# A nanobody against a Thalassavirus YopX domain protein

Our target is a YopX protein domain-containing protein from Thalassavirus.

Target sequence: MKNFECVITSTQPDKYGNVITKEALEKFVGQSKHVYNSFDFSKPPVGMVQHTEIKGDMLIGRGTICDEFLEINDAFFVAPSFLIIKEGEENGHSVYEELEVMDYGLVLDHSDECATPIKEIK

Starting nanobody, numbered sequentially along the chain: QVQLQESGGGLVQPGGSLRLSCAASGSISGILLIGWYRQPPGKQREWVATITMRGELLYADSVKGRFAISRDNAKNTVYLQMNDLKPEDTAVYYCNARLVYPRSWGQGTQVTVSS

Predicted complex (target, then binder):
Amino acid sequence: MKNFECVITSTQPDKYGNVITKEALEKFVGQSKHVYNSFDFSKPPVGMVQHTEIKGDMLIGRGTICDEFLEINDAFFVAPSFLIIKEGEENGHSVYEELEVMDYGLVLDHSDECATPIKEIK
Amino acid sequence: QVQLQESGGGLVQPGGSLRLSCAASGSISGILLIGWYRQPPGKQREWVATITMRGELLYADSVKGRFAISRDNAKNTVYLQMNDLKPEDTAVYYCNARLVYPRSWGQGTQVTVSS
Repeated sequence: MKNFECVITSTQPDKYGNVITKEALEKFVGQSKHVYNSFDFSKPPVGMVQHTEIKGDMLIGRGTICDEFLEINDAFFVAPSFLIIKEGEENGHSVYEELEVMDYGLVLDHSDECATPIKEIK
Repeated sequence: QVQLQESGGGLVQPGGSLRLSCAASGSISGILLIGWYRQPPGKQREWVATITMRGELLYADSVKGRFAISRDNAKNTVYLQMNDLKPEDTAVYYCNARLVYPRSWGQGTQVTVSS
């Protein structure tokens, strides 16, 4: 297990124009959740997001991940799984106003273009 | 692509029961969450109940103790048992699947609770 950091998601519109509000993004702070490779819950988790903080419009995650996922630079993202409890609509797109964080997945493609690949930290 | 088809809606008296079904087909291996939302007349769509891939059951406060969500994996079908129905439960009920990419919705099924 090695330490990683990344931008998990943001309040910017995703590839489909959908937005997480700042208030909804705050639900991610102070929660620790496991990371599952490709959201495959039939297998053990490959890591954990242990610390989260919001910087501007971005949710920064830090935690631990199996070493092999840090061997290929700029390959893997941490994506959230969340339940949408309350949403509105703006310009034909969803605005997620209240959500519940479920899990994280290690993925090759992230719908939020502000997300960054996992990077090793000390 | 995931296709969702709801059924089981109808007219029922207060205190009555209905069981809604949501049959899922297509590329179902990517589903993370599946559950129910409802849209009451003239109001925004609101969350009702969800079952996770791990089998966790989650309910909105307004339906706890009256509604029960369940899943039949052999049939790829999720059920919503609605008991002790009240006029405020009147809505179009939508099945929803949360995937890694955009959500999938069914067409909706009308539930009317009226004396």

Every structure and outcome here is computed rather than measured, by predicting the complex and scoring its interface.

## Step 1: T50K, L58R and Y101S

We begin with T50K, L58R and Y101S, and predicted binding is greatly reduced. In the starting design, the binder's Thr50 rests on target Leu83 and its Leu58 on target Met102, while its Tyr101 just grazes target Tyr16. The variant cannot be placed reliably. Putting positive charges against hydrophobic side chains may be costly, but we cannot single out a mutation. The starting design remains the current lead.

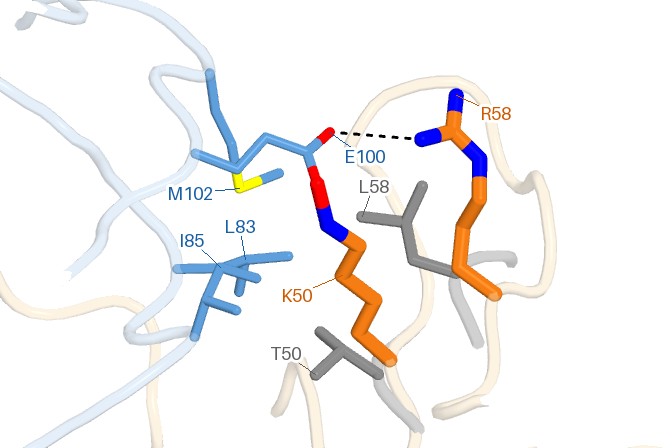
T50K and L58R near target Leu83, Ile85, Glu100 and Met102, with old side chains gray, new ones orange and target residues blue. Here and below, any dashes link polar atoms that lie close in one sampled model; the description keeps to bonds found in a majority of the models.

## Step 2: L33V

With L33V alone, the modelled interaction gets weaker. Leu33, in the binder's CDR1, reaches target Leu83 and Met102, whereas valine keeps no consistent contact. Both are hydrophobic, so the likely problem is reach: valine is a carbon shorter. We keep leucine.

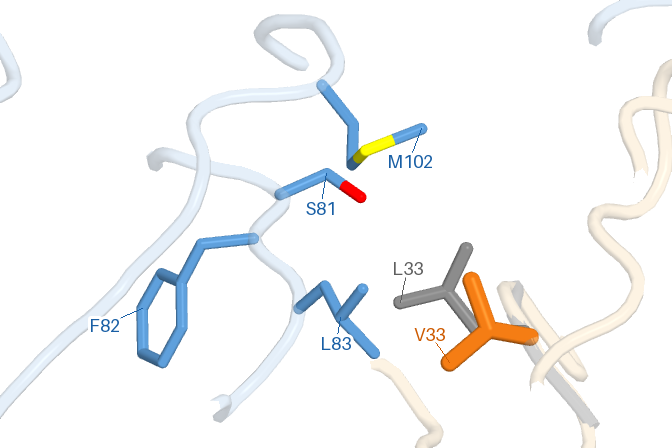
L33V beside target Ser81, Phe82, Leu83 and Met102.

## Step 3: T52L and R54A

The CDR2 pair T52L and R54A comes out far behind in the prediction. The binder's Thr52 only brushes target Met102, but its Arg54 lies against target Phe41 and forms a salt bridge with target Asp103. Alanine cannot make that bridge, and leucine adds bulk nearby. With no dependable model of the complex, either could be responsible, and neither is kept.

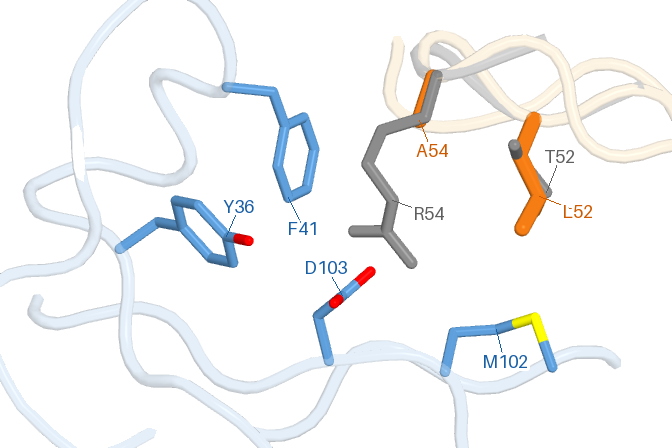
R54A and T52L laid onto the earlier design's pose, with target Tyr36, Phe41, Met102 and Asp103.

## Step 4: L33M, R54P and L58R

Now take L33M, R54P and L58R: predicted binding is improved. The binder's Met33, long and flexible, contacts target Phe82 and Leu83, where leucine touched Leu83 and Met102. Its Pro54 stays against target Phe41 but gives up the salt bridge to Asp103, so that bridge appears dispensable.

The binder's Arg58 keeps leucine's contact with target Met102, extends to Leu83 and pairs its charge with Glu100. Arginine can lay its stem along hydrophobic neighbours while its tip finds an acid. The credit is shared, and all three mutations enter the current lead.

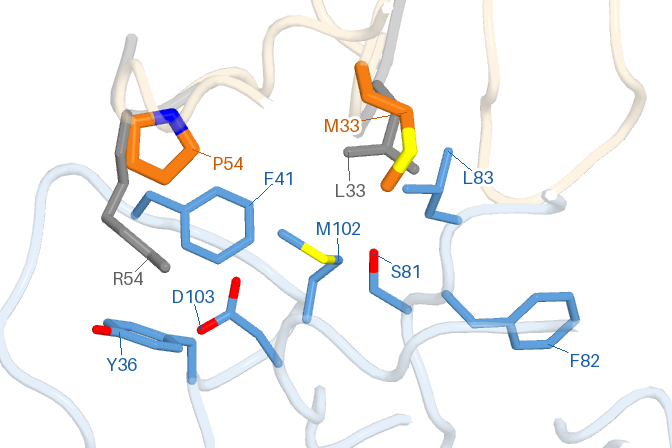
L33M and R54P among target Phe41, Phe82, Leu83, Met102 and Asp103.

## Step 5: M53K and R103Q

Adding M53K and R103Q makes predicted binding much stronger. The binder's Lys53 lies against target Phe41, as methionine did. In CDR3, Arg103 had touched target Ile84, with a salt bridge to Glu87 and a hydrogen bond to Ser94. The shorter, neutral Gln103 simply hydrogen-bonds to Glu87.

That local exchange hardly explains the gain, so look elsewhere. The binder's Leu32 now meets target Ser81, its Arg98 meets target Ile84, and its Tyr101 hydrogen-bonds to target Thr9. The loops may be settling into a better fit. We carry both mutations forward.

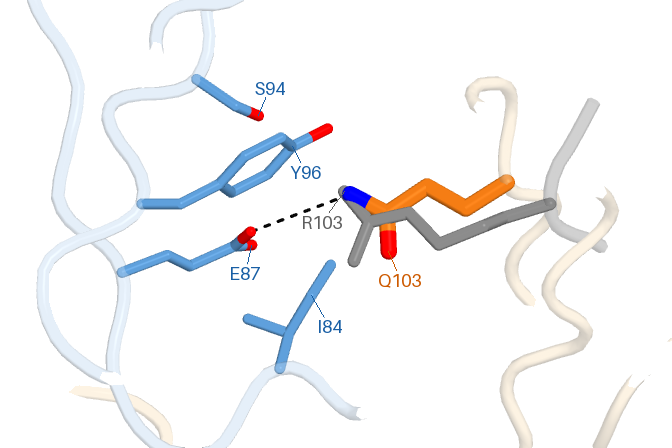
R103Q with target Ile84, Glu87, Ser94 and Tyr96.

## Step 6: L32Q and Y101S

The combination of L32Q and Y101S is inferior by the score. The binder's Gln32 trades leucine's packing against target Phe39 and Ser81 for a hydrogen bond to the Phe39 backbone and contact with Phe41.

In the current lead, the binder's Tyr101 spreads across target residues including Tyr16, Pro80, Phe82 and His110. Serine hydrogen-bonds to target Asp14 and Asn18 but offers little surface. Binder Pro54 also leaves target Phe41, while binder Met33 and Thr52 gain target Met102. The new contacts apparently cannot repay the lost packing, and we drop both mutations.

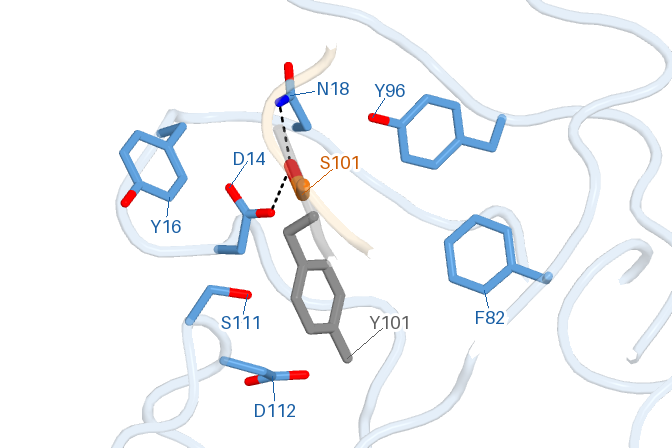
Y101S among target Asp14, Tyr16, Asn18, Phe82 and Ser111.

## Step 7: P102T

On its own, P102T comes out ahead in the prediction. The binder's Thr102 sits against target Tyr16, just as proline did. Next door, binder Tyr101 gains target Ala79 and lets go of Thr9, Asp14 and Pro80, while binder Thr52 picks up target Met102. Binder Arg58 also comes near target Lys33, a like charge.

Removing proline's ring may free CDR3 to seat itself better, though the contacts do not establish that. Thr102 joins the current lead.

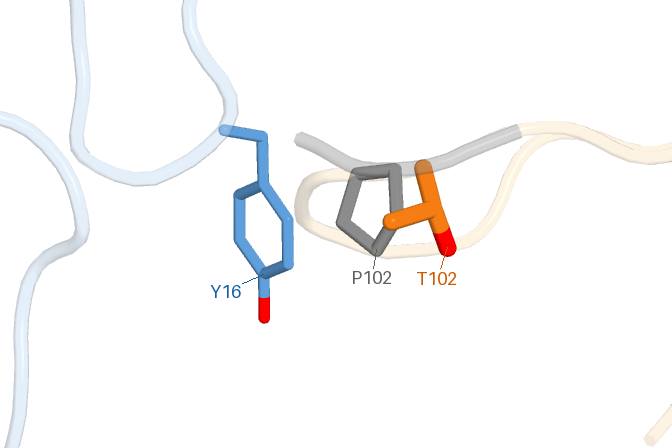
P102T next to target Tyr16.

## Step 8: P54I and E56Y

When we introduce P54I and E56Y, predicted binding is weaker. The binder's Ile54 retains target Phe41 and adds Tyr36, and its Tyr56 leans on target Met102, as glutamate did. The contacts give no explanation for the decline, since touching more of the target has not helped. The current lead stands.

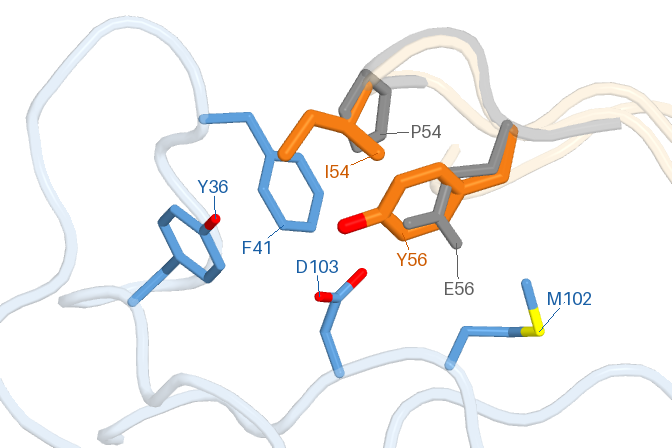
P54I and E56Y with target Tyr36, Phe41, Met102 and Asp103.

## Step 9: L32H and E56M

L32H together with E56M reduces predicted binding. The binder's His32 keeps target Phe39 and replaces leucine's packing against Ser81 with a hydrogen bond. Its Met56 scarcely reaches target Met102, which binder Thr52 loses too. A more polar residue at 32 or looser cover over Met102 could account for the result. Neither mutation stays.

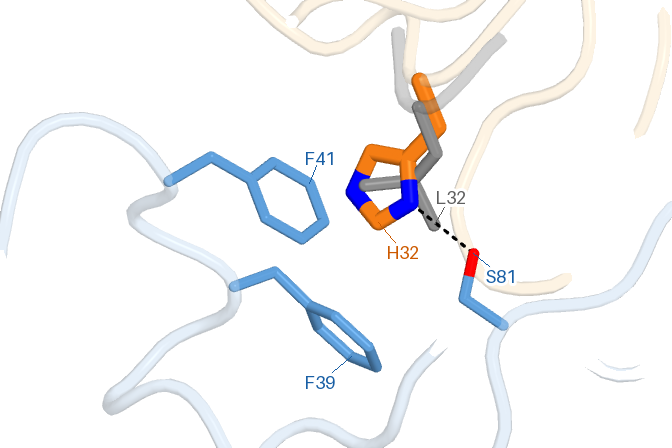
L32H near target Phe39, Phe41 and Ser81.

## Step 10: E56F, Y101L and Q103G

With E56F, Y101L and Q103G, the modelled interaction gets much weaker, and no trustworthy pose emerges. In the current lead, binder Glu56 touches target Met102. Binder Tyr101 contacts target Tyr16, Ala79, His110 and Ser111 and hydrogen-bonds to the backbone of Asp109, while binder Gln103 hydrogen-bonds to target Glu87 and Ser94.

Leucine has no ring or hydroxyl, and glycine has no side chain, so CDR3 plausibly loses its footing. We discard the whole set.

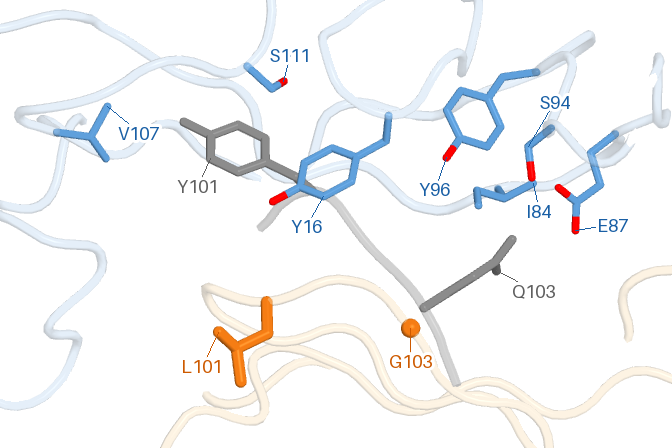
Y101L and Q103G laid onto the earlier design's pose, with target Tyr16, Glu87, Ser94 and Ser111.

## Step 11: P54Q

P54Q leaves predicted binding essentially unchanged. The binder's Gln54 preserves the contact with target Phe41 and adds a hydrogen bond to target Asp103. Meanwhile, binder Thr52 and Glu56 slip off target Met102, so gains and losses may cancel. Proline stays in the current lead.

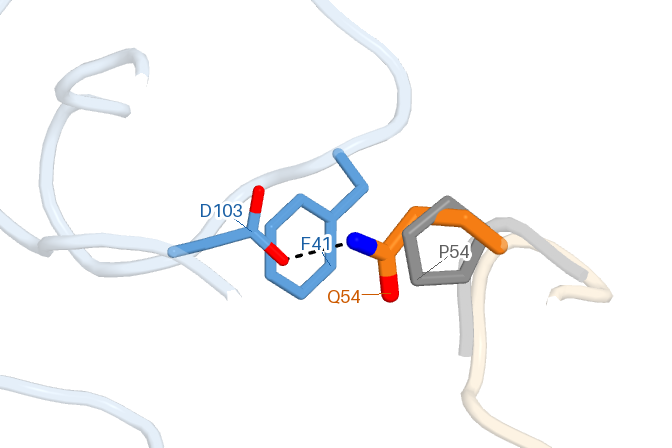
P54Q beside target Phe41 and Asp103.

## Step 12: M33L, R58L and T102P

M33L, R58L and T102P restore starting residues, and the result is far inferior by the score. They remove the binder's Met33 from target Phe82, Leu83 and Met102, its Arg58 from target Glu100, and its Thr102 from target Tyr16.

No convincing complex is predicted, although the starting design had one with those same restored residues. Their effect seems to depend on the rest of the binder. We reject the reversions.

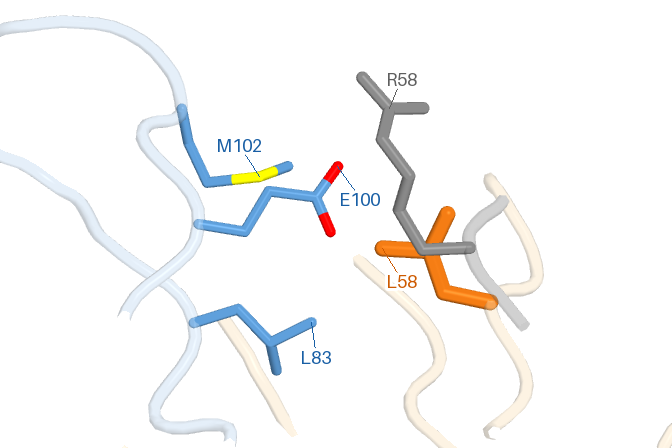
R58L with target Leu83, Glu100 and Met102.

## Step 13: R58K, Y101N and Q103Y

For R58K, Y101N and Q103Y, predicted binding falls sharply. The binder's Lys58 keeps much of arginine's role, including the salt bridge to target Glu100. Its Asn101, however, holds only target Ser111, and its Tyr103 hydrogen-bonds to target Ser94 but loses Glu87.

Binder Leu32 also leaves target Ser81, and binder Thr52 and Glu56 leave target Met102. The diminished CDR3 contacts look the likelier cause, though nothing isolates them. The current lead is retained.

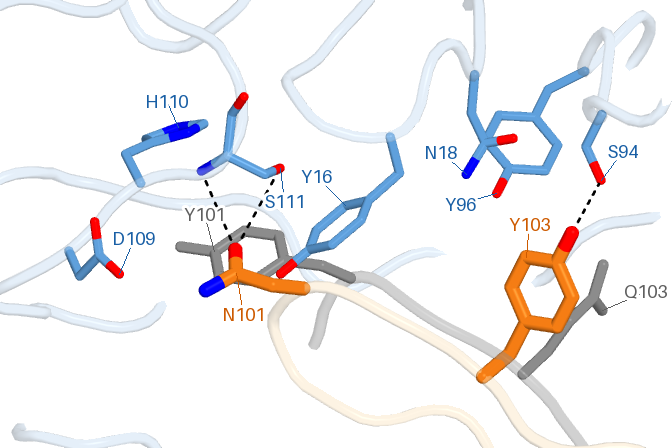
Y101N and Q103Y among target Tyr16, Ser94, Asp109, His110 and Ser111.

## Step 14: L32F

The single mutation L32F puts the design far behind in the prediction. Binder Leu32 fits against target Phe39 and Ser81, but phenylalanine only skims Phe41 and Ser81. Binder Met33 loses target Phe82, binder Thr52 loses target Met102, and binder Lys53 loses target Phe41.

New hydrogen bonds form, from binder Gln44 to target Glu87 and Glu97 and from binder Arg98 to the target's Phe82 backbone. This suggests that the large ring fits poorly and shifts the whole nanobody. We stay with leucine.

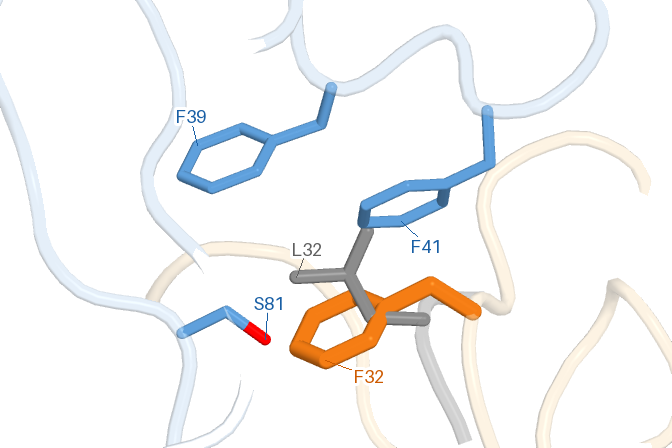
L32F near target Phe39, Phe41 and Ser81.

## Step 15: R98I and Q103Y

Predicted binding is much weaker with R98I and Q103Y. The binder's Arg98 had stretched across target Phe82 and Ile84, and its Gln103 had hydrogen-bonded to target Glu87 and Ser94. Isoleucine may be too short and tyrosine too bulky, but the variant's placement is too uncertain to tell. Both are set aside.

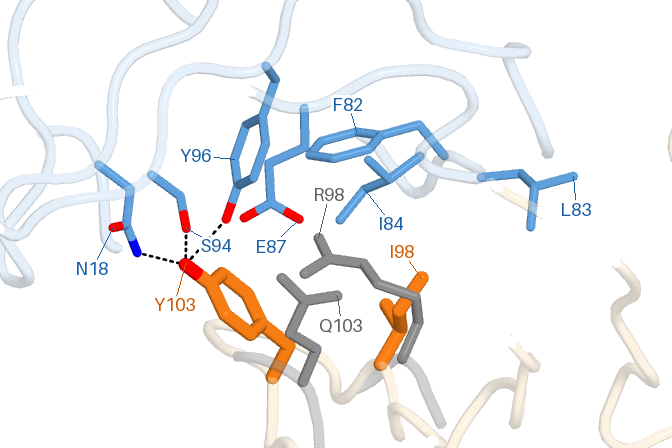
Q103Y and R98I with target Phe82, Ile84, Glu87 and Ser94.

## Step 16: E56K and R58L

With E56K and R58L, predicted binding is about the same. The binder's Lys56 makes no lasting contact, where glutamate touched target Met102. Its Leu58 keeps Met102 but loses target Leu83 and the salt bridge to Glu100. Binder Leu32 and Thr52 also lose target Ser81 and Met102, respectively.

Leucine does remove the like-charge encounter with target Lys33, which may compensate. The salt bridge appears optional in this setting, and the current lead holds.

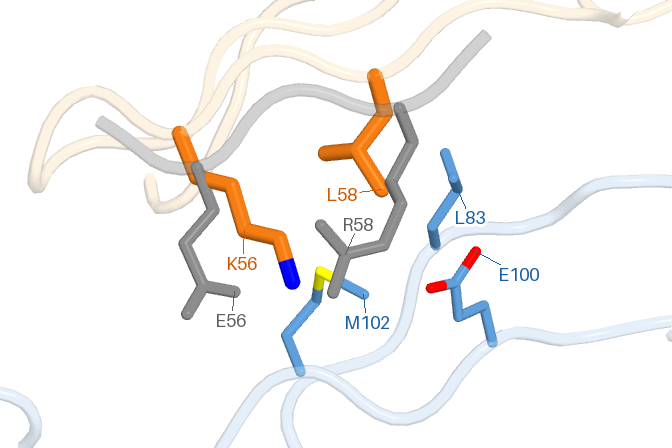
R58L and E56K beside target Leu83, Glu100 and Met102.

## What this target wants from a binder

The best design comes from step 7. It carries L33M, M53K, R54P, L58R, P102T and R103Q, and its predicted binding is much stronger than at the start.

Final sequence: QVQLQESGGGLVQPGGSLRLSCAASGSISGILMIGWYRQPPGKQREWVATITKPGELRYADSVKGRFAISRDNAKNTVYLQMNDLKPEDTAVYYCNARLVYTQSWGQGTQVTVSS

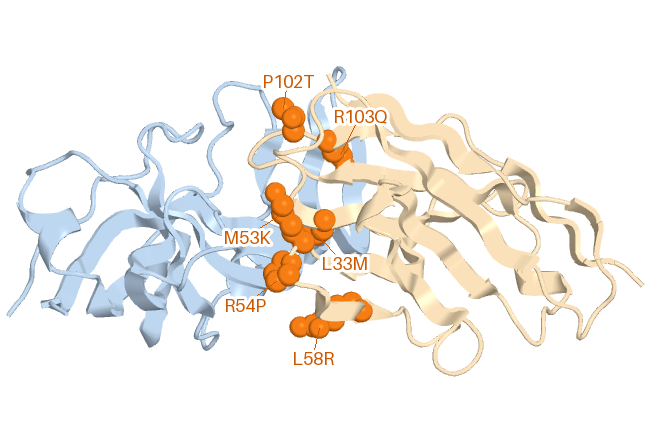
The whole final complex, with the target pale blue, the binder pale orange and side chains that differ from the start as orange spheres.

The predictions favor covering the target's Phe82 to Ile85 strand and nearby Met102. The binder does this with a hydrophobic side chain of sufficient reach at 33, here methionine, supported by Trp47, Thr50 and the long Arg98. From the framework, Tyr37 hydrogen-bonds to the target's Ile84 backbone and Arg45 pairs with target Glu87.

At the target's Phe39 and Phe41 loop, the favored arrangement has binder Leu32 and Val100 on Phe39, with binder Lys53 and Pro54 on Phe41. Glutamine serves about equally at 54. Arginine at 58 belongs to the best design, though leucine does about as well when paired with Lys56.

In CDR3, the predictions favor threonine over proline at 102, against target Tyr16. They also favor keeping the broad ring of Tyr101 and a polar Gln103 facing target Glu87 and Ser94, although those positions were only changed alongside others.

The clearest things to avoid are phenylalanine at binder position 32 and valine at 33. Combinations that make 32 polar, shrink Tyr101 or replace Glu56 with a bulky or hydrophobic residue also fare worse. Throughout, the predictions tend to favor well-fitted packing over an extra hydrogen bond or salt bridge.